Researcher: The target is ATP synthase F0F1 subunit epsilon from Methylothermaceae: MNGKMVLHLQDATHTEQIDNVAAFWGRDGTGSFSLWPGHVRMMTSLEFGLARFRTGQDWEYLALPGALLYLIDNQIYLSTRRFIRDRNLDQISAVLETQLAKEEQQLRQIKQSLHKMEEEMFKRLWELGRKYRV

The starting antibody Fv, with each chain numbered sequentially, is: VH: EVQLVESGGGLVKPGGSLKLSCAASGFTFSVFWMSWVRQTPEKRLEWVAMIDQLGRSTYYPDSVKGRFTISRDNAKNTLYLQMSSLRSEDTAMYYCARNDFGDYFLYWGQGTLVTVSA VL: DIQMTQSPASQSASLGESVTITCLASQTINFELAWYQQKPGKSPQLLIYAADILADGVPSRFSGSGSGTKFSFKISSLQAEDFVSYYCQQSYGLPTTFGGGTKLEIK

Here is the predicted structure of the unmutated complex.
């Protein structure tokens, strides 16, 4: 007898468990896919974007910068850097565009700053080498 | 409210080219996959192109592959379909549609008519 | 490619009656089937997705059922505005494909 699935959400600081999941829809690198009770074991990577799941007759949405998804025995395990959960598609779509884009921009800025710091360190080491040259 | 407005249809000779546009509003365009679906004079519905939210991946049925190119400009909230090497069987009403989860089409434009005739 | 065989191609009925339309898939599509209504001169409108879930705002006289390869769509207590065309669509596999349509006509 096929029961309901359980969705386990995990990011860097938080975990949630959502019981009575009737369906999950997501997208990976190959396209759209769905998970239903009794689905065979699988693993995939979710792309940046939206996913959704159903509890009873109600839909909820997830905004993700990407995620690892693993399904076994009606247990869906979703590991991500961060997730946002909302029942309103329009609201979470707007949040996805602005919030995740800001985080992506901040990460690029951090990488750029680290590169500049490396360049300054090499310059300083070269200057110290000149200073201590016999 | 979600709106999709197609434009660029018209009369074209076989072998010709045409570019369709779809202006999107009322939703966050850049986070949704988008499709073009056509309806023939015989009233058959045929999906003809799909594109991911970033425009990185595109998908086509064999009937149009190599002749049609879907693209998008997220800064302008606009979806495009470049059609080339047009044939008489490409005559149809072309609809812009937003992919919902599972690739159902909740929102459609009104369509733009493409007629390919000598 | 997954072929969708929709029947009947046309159907006559009277106000207040019920009708059933079927779609057969050439291979299993699990539950990934949608039903659309199309009024003359208008674009299609989603009525049902995932075989049996009504889209928001769709009247309860519309229902869907089935899984695997055989799917049914039912309109109970037909109203005047229901005498238009209907299509099924599978989204299980690419290319996503539509049934041939059913035109519902008033007797």
């Amino acid at each position: 007898m096929n029961g309901k699935m359980v969705l386990h959400l995990q990011d860097a600081t938080h975990t949630e468990q959502i019981d009575n999941v009737a369906a999950f829809w997501g997208r990976d690198g190959t396209g759209s896919f769905s998970l239903w009770p009794g689905h065979v074991r699988m693993m995939t990577s979710l792309e940046f974007g939206l996913a959704r799941f159903r509890t009873g007759q109600d839909w909820e949405y997830l905004a993700l910068p990407g995620a690892l998804l693993y399904l076994i025995d009606n247990q869906i395990y979703l590991s991500t850097r961060r997730f946002i959960r909302d029942r309103n598609l329009d609201q979470i779509s707007a949040v996805l565009e602005t919030q995740l884009a800001k985080e992506e921009q901040q990460l690029r800025q951090i990488k750029q700053s680290l590169h500049k710091m490396e360049e300054e360190m090499f310059k300083r080491l070269w200057e110290l080498g000149r200073k201590y040259r016999v | 409210e979600v709106q999709l407005v197609e434009s660029g249809g018209g009369l074209v000779k076989p072998g010709g080219s045409l570019k369709l546009s779809c202006a999107a509003s009322g939703f966050t365009f850049s986070v949704f996959w988008m499709s073009w679906v056509r309806q023939t004079p015989e009233k058959r519905l045929e999906w003809v192109a799909m594109i991911d939210q970033l425009g990185r991946s595109t998908y086509y049925p064999d009937s149009v592959k190599g002749r049609f190119t879907i693209s998008r400009d997220n800064a302008k909230n606009t979806l495009y379909l470049q059609m080339s090497s047009l044939r008489s069987e490409d005559t149809a009403m072309y609809y812009c549609a937003r992919n919902d989860f599972g690739d159902y089409f909740l929102y459609w434009g009104q369509g733009t008519l493409v007629t390919v005739s000598a | 490619d997954i072929q969708m065989t929709q029947s009947p191609a046309s159907q006559s009925a009277s106000l207040g009656e019920s009708v059933t339309i079927t779609c057969l898939a050439s291979q299993t599509i699990n539950f990934e089937l949608a039903w659309y209504q199309q009024k003359p001169g208008k674009s299609p409108q989603l009525l049902i997705y995932a075989a049996d879930i009504l889209a928001d705002g769709v009247p309860s006289r519309f229902s869907g059922s089935g899984s695997g390869t055989k799917f049914s769509f039912k309109i109970s207590s037909l109203q005047a505005e229901d005498f238009v065309s209907y299509y099924c669509q599978q989204s299980y596999g690419l290319p996503t494909t539509f049934g041939g349509g059913t035109k519902l006509e008033i007797k």

Modeller: Every structure and binding effect discussed here is computed rather than measured.

Researcher: What does heavy Thr28Asp do?

Modeller: Heavy Thr28 rests against Ser93 and Glu97 on a target helix. With aspartate, predicted affinity is far lower. No reliable pose emerges, possibly because the new carboxylate repels that glutamate.

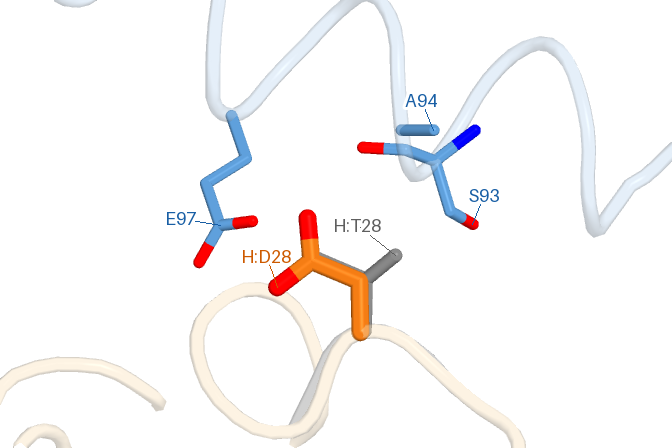
Heavy Thr28Asp is overlaid on the earlier pose, with the old side chain gray, the new one orange, and target Ser93, Ala94 and Glu97 blue. Throughout, dashed lines are the polar contacts of just the one model drawn; the text follows the consensus of the predictions, so the two can differ.

Researcher: And heavy Asn99Pro, in CDR-H3?

Modeller: The asparagine only grazes target Arg27. The modelled interface deteriorates. Proline keeps that marginal contact, so the cost may lie in constraining the loop's backbone.

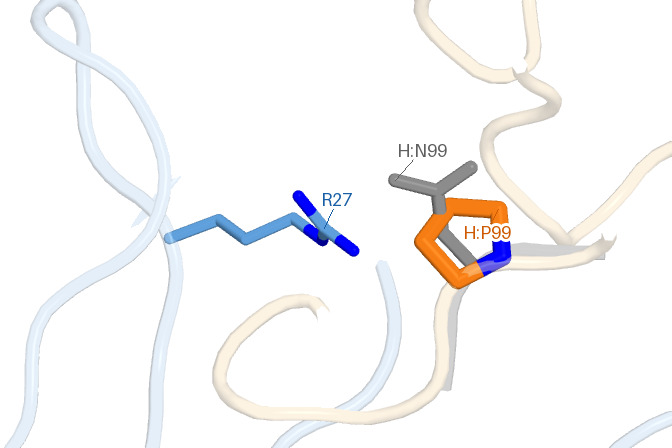
Heavy Asn99Pro is shown beside target Arg27.

Researcher: What about heavy Asn99Arg?

Modeller: Starting from the same light touch on target Arg27, this gives much lower predicted affinity, with no dependable pose. Charge repulsion is plausible, and both substitutions suggest that this site tolerates little change in shape.

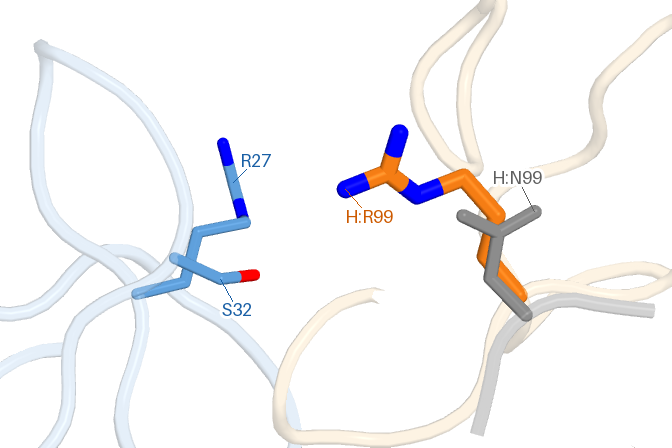
Heavy Asn99Arg appears with target Arg27 and Ser32.

Researcher: How does heavy Trp33Thr fare?

Modeller: This CDR-H1 tryptophan lies against target Arg27. Predicted affinity is essentially unchanged, so the template, our best design so far, stays. Threonine keeps the contact and adds a hydrogen bond to Arg27, while light Phe31 loses target Trp36. Those effects may cancel.

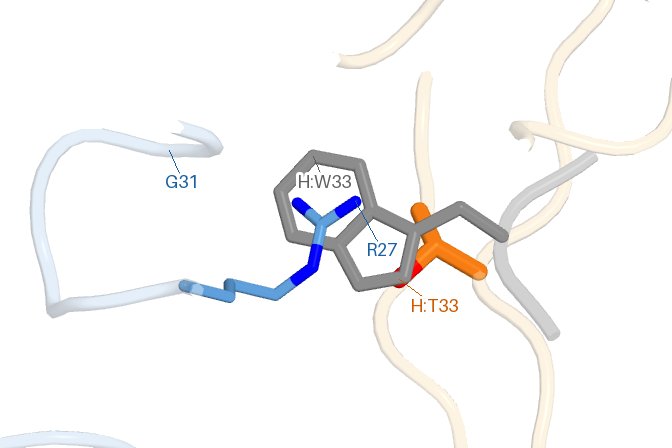
Heavy Trp33Thr is drawn with target Arg27 and Gly31.

Researcher: What happens with light Tyr49Arg?

Modeller: This framework tyrosine contacts target Trp59. The modelled interface deteriorates sharply, and the binder cannot be placed with confidence. Target Arg52 is nearby and probably disfavors another positive charge.

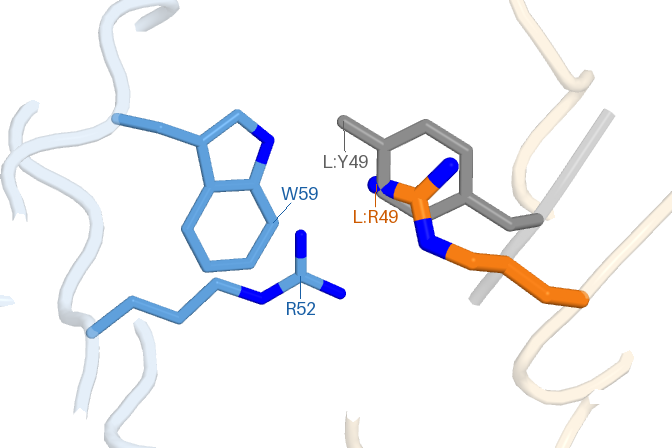
Light Tyr49Arg is shown near target Arg52 and Trp59.

Researcher: And light Leu94Asn, in CDR-L3?

Modeller: The leucine has no consistent target partner. Predicted affinity is higher, and this variant becomes the template. Asparagine lies against target Trp126 and hydrogen-bonds to it, which a leucine side chain cannot do. That may outweigh a new, unfavorable approach of heavy Arg56 to target Arg108.

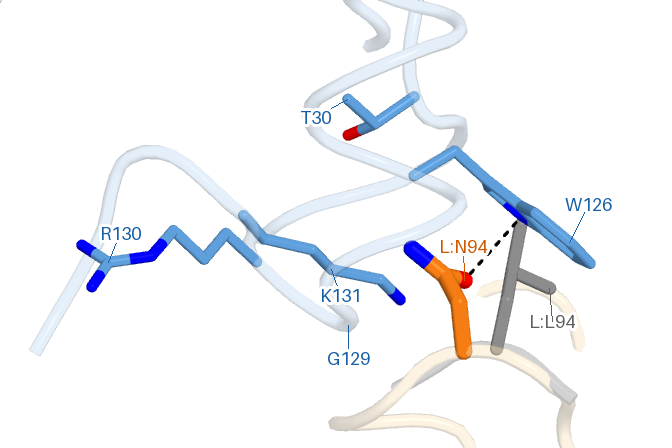
Light Leu94Asn appears with target Thr30, Trp126 and Arg130, the old binder overlaid on the new pose.

Researcher: What about heavy Ser57Thr + heavy Tyr59Ser + light Glu32Gln?

Modeller: In the template, heavy Ser57 brushes target Glu119. Heavy Tyr59 hydrogen-bonds to the backbone of target Gly29 and contacts Lys123 and Trp126, while light Glu32 hydrogen-bonds to target Ser34. Predicted affinity is far lower. No trustworthy pose remains; losing the ring or altering either hydrogen bond could be responsible, but these effects cannot be separated.

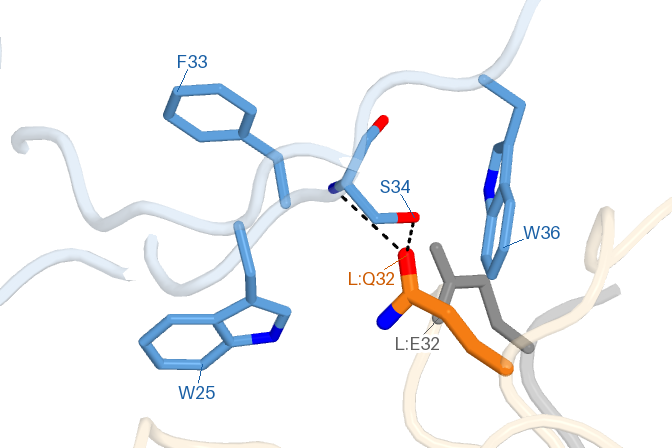
Light Glu32Gln is drawn among target Trp25, Phe33, Ser34 and Trp36.

Researcher: What does light Tyr92Asp do?

Modeller: The tyrosine residue meets the target's last residues, Arg133 and Val134, through packing and hydrogen bonds. The modelled interface deteriorates. Aspartate holds no stable contact, and the heavy chain loses interactions with target Gly29, Gly31 and Ser32. The ring may help seat both chains in this pose.

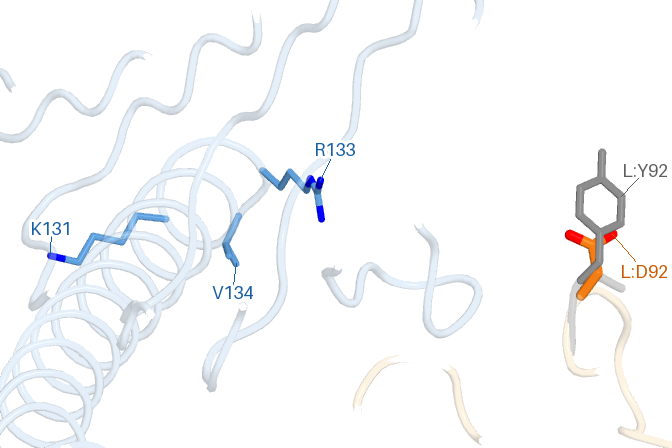
Light Tyr92Asp is shown with target Lys131, Arg133 and Val134.

Researcher: And heavy Trp33Tyr?

Modeller: The tryptophan now touches target Arg27, Thr30 and Gly31. With tyrosine the modelled interface improves, giving a new template. It keeps Arg27 and reaches target Glu47 with packing and a hydrogen bond. The pose shifts: light Tyr49 gains target Trp25 and light Ile53 gains Trp36, while heavy Tyr59 and Asp103 lose hydrogen bonds to the target backbone. A hydroxyl on a long ring probably reaches a carboxylate that threonine's could not.

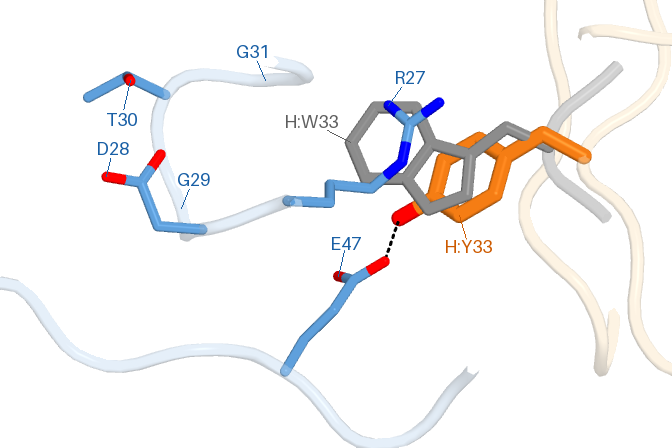
Heavy Trp33Tyr appears with target Arg27, Thr30, Gly31 and Glu47.

Researcher: How does heavy Val31Met + heavy Gly102Gln + light Ile53Val fare?

Modeller: Heavy Val31 sits against target Ser93, Leu96 and Glu97, the backbone of heavy Gly102 hydrogen-bonds to target Ser32, and light Ile53 touches target Trp36. The modelled interface deteriorates severely, leaving no credible pose. The two larger side chains may crowd the target, though no single substitution can be blamed.

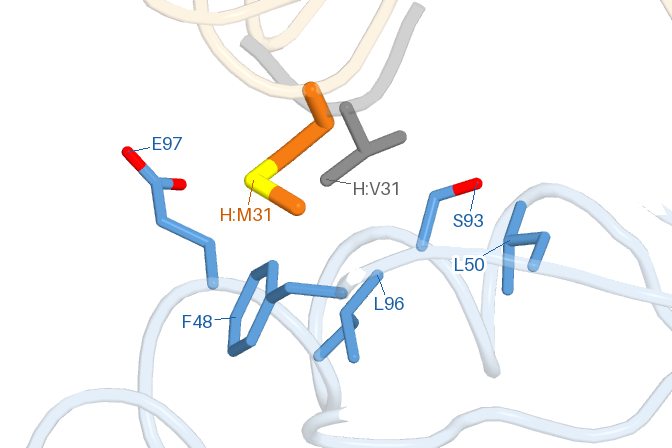
Heavy Val31Met is drawn near target Phe48, Leu50, Ser93, Leu96 and Glu97.

Researcher: What about heavy Asp100Glu?

Modeller: The aspartate makes no persistent target contact. Predicted affinity is lower. Glutamate finds no partner either, but light Tyr49 and Ile53 lose target Trp25 and Trp36 respectively. Direct contacts at this position do not explain the result; the longer side chain may disturb CDR-H3.

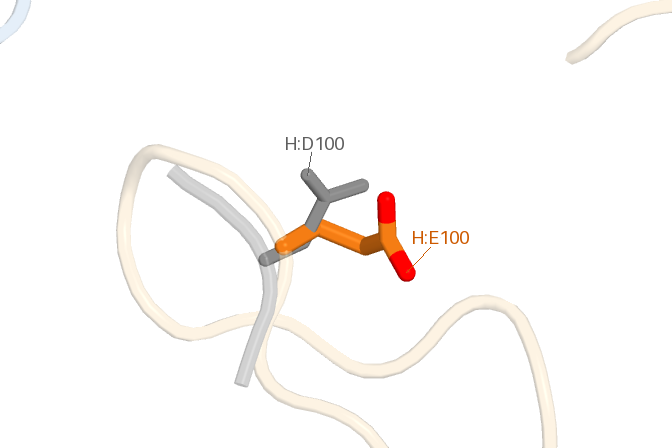
Heavy Asp100Glu is shown with no target residue close enough to draw.

Researcher: And light Phe31His?

Modeller: In this template, the phenylalanine has no steady hold on the target. The modelled interface is about as good as before, so the substitution is not kept. Histidine contacts target Trp36, but light Ile53 loses that residue and heavy Tyr33 loses its packing against target Glu47, perhaps an even trade.

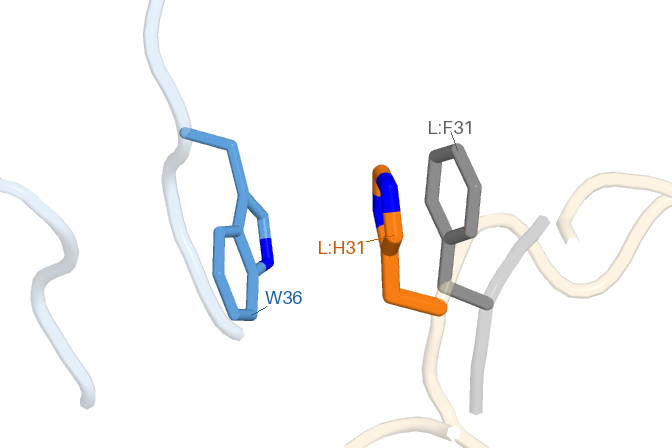
Light Phe31His appears beside target Trp36.

Researcher: What happens with heavy Phe101Arg?

Modeller: This CDR-H3 ring nestles among target Trp25, Leu50, Ala51, Arg52, Tyr61 and Leu89. The variant's predicted affinity is much lower, and its placement is uncertain. A largely hydrophobic pocket that already includes an arginine is probably a poor home for positive charge.

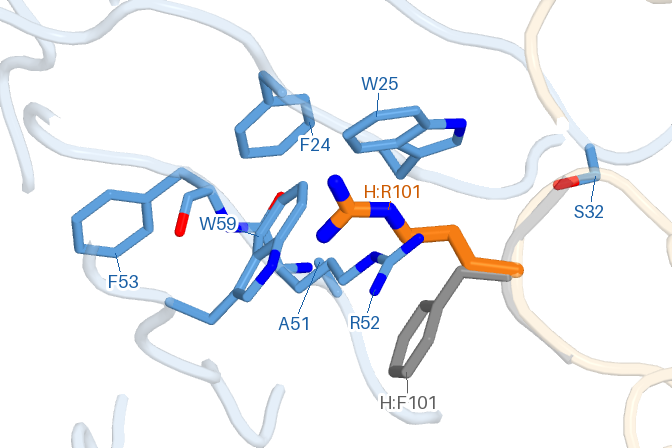
Heavy Phe101Arg is overlaid on the earlier pose near target Trp25, Ala51, Arg52 and Trp59.

Researcher: What about light Phe31His + light Tyr49Asp + light Asp52Val?

Modeller: Of the three, only light Tyr49 has a stable contact, with target Trp25. The modelled interface improves, and all three substitutions enter the template. Light Asp49 forms a salt bridge with target Arg52, while light His31 and Val52 both meet target Trp36. Light Glu32 also gains target Phe33, and light Ile53 gains target Arg54 and Trp59.

Charge pairing would fit arginine's poor showing at light position 49, and valine should suit an indole better than aspartate does. Histidine alone makes little difference, however, and neither of the others is isolated, so the credit belongs to the combination.

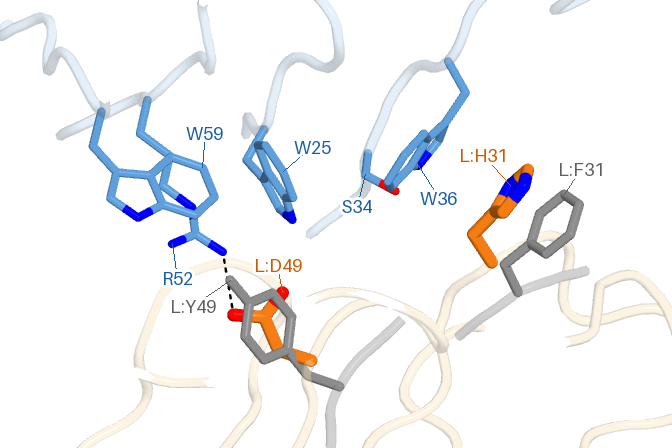
Light Tyr49Asp and Phe31His are drawn with target Trp25, Trp36, Arg52 and Trp59.

Researcher: And heavy Gly102Phe?

Modeller: The glycine hydrogen-bonds through its backbone to target Ser32. Predicted affinity is far lower. The ring contacts target Trp25, Phe33 and Ser34, but that hydrogen bond disappears. Heavy Phe101 also loses target Leu89, heavy Asp103 loses its packing against target Ser32, and light Val52 loses target Trp36. Bulk here probably displaces the loop, which would also fit the variant containing glutamine.

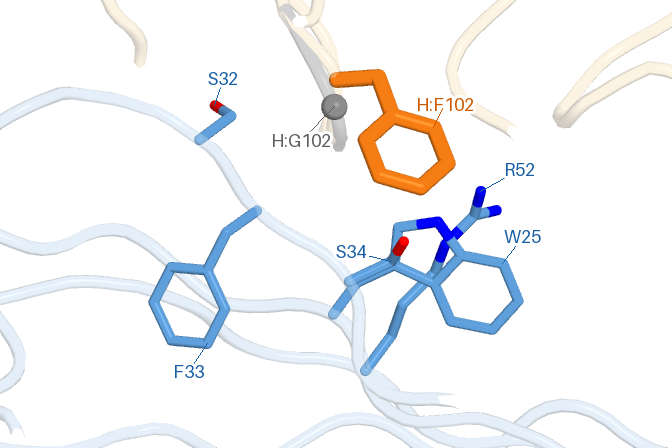
Heavy Gly102Phe is shown among target Trp25, Ser32, Phe33 and Ser34.

Researcher: Which design comes out best overall?

Modeller: The one carrying heavy Trp33Tyr and light Phe31His + Tyr49Asp + Asp52Val + Leu94Asn. Its predicted affinity is far higher than the starting design's, and its interface is modelled with confidence: VH: EVQLVESGGGLVKPGGSLKLSCAASGFTFSVFYMSWVRQTPEKRLEWVAMIDQLGRSTYYPDSVKGRFTISRDNAKNTLYLQMSSLRSEDTAMYYCARNDFGDYFLYWGQGTLVTVSA VL: DIQMTQSPASQSASLGESVTITCLASQTINHELAWYQQKPGKSPQLLIDAAVILADGVPSRFSGSGSGTKFSFKISSLQAEDFVSYYCQQSYGNPTTFGGGTKLEIK

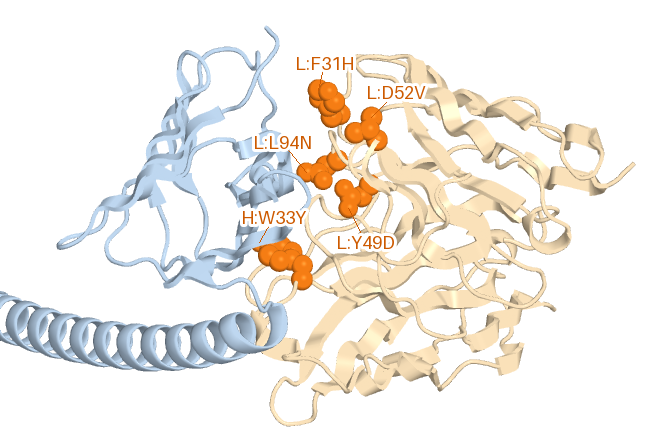
The final complex shows the target in pale blue and the binder in pale orange, with side chains that differ from the start as orange spheres.

Researcher: So what does this target want from a binder?

Modeller: The predictions favor a CDR-H3 with aromatic heavy Phe101 in the pocket around target Trp25, Leu50 and Tyr61, tiny heavy Gly102 against target Ser32, and acidic heavy Asp103 paired with target Arg27. In CDR-H1, they favor small, neutral heavy Thr28 and Val31 along the helix bearing target Glu97, and heavy Tyr33 spanning target Arg27 and Glu47.

On the light chain, they favor an acid at position 49 facing target Arg52, together with His31, Val52 and Ile53 around target Trp36, while light Glu32 keeps its hydrogen bond to target Ser34. Light Asn94 and Tyr92 are also preferred, although their contacts with the target's tail are not among those of the final interface.

They disfavor like charges near target Glu97, Arg27 or Arg52, a positive charge in the hydrophobic pocket, and bulk at heavy position 102. They also counsel caution at heavy Asn99 and Asp100, where substitutions lower predicted affinity despite little direct contact.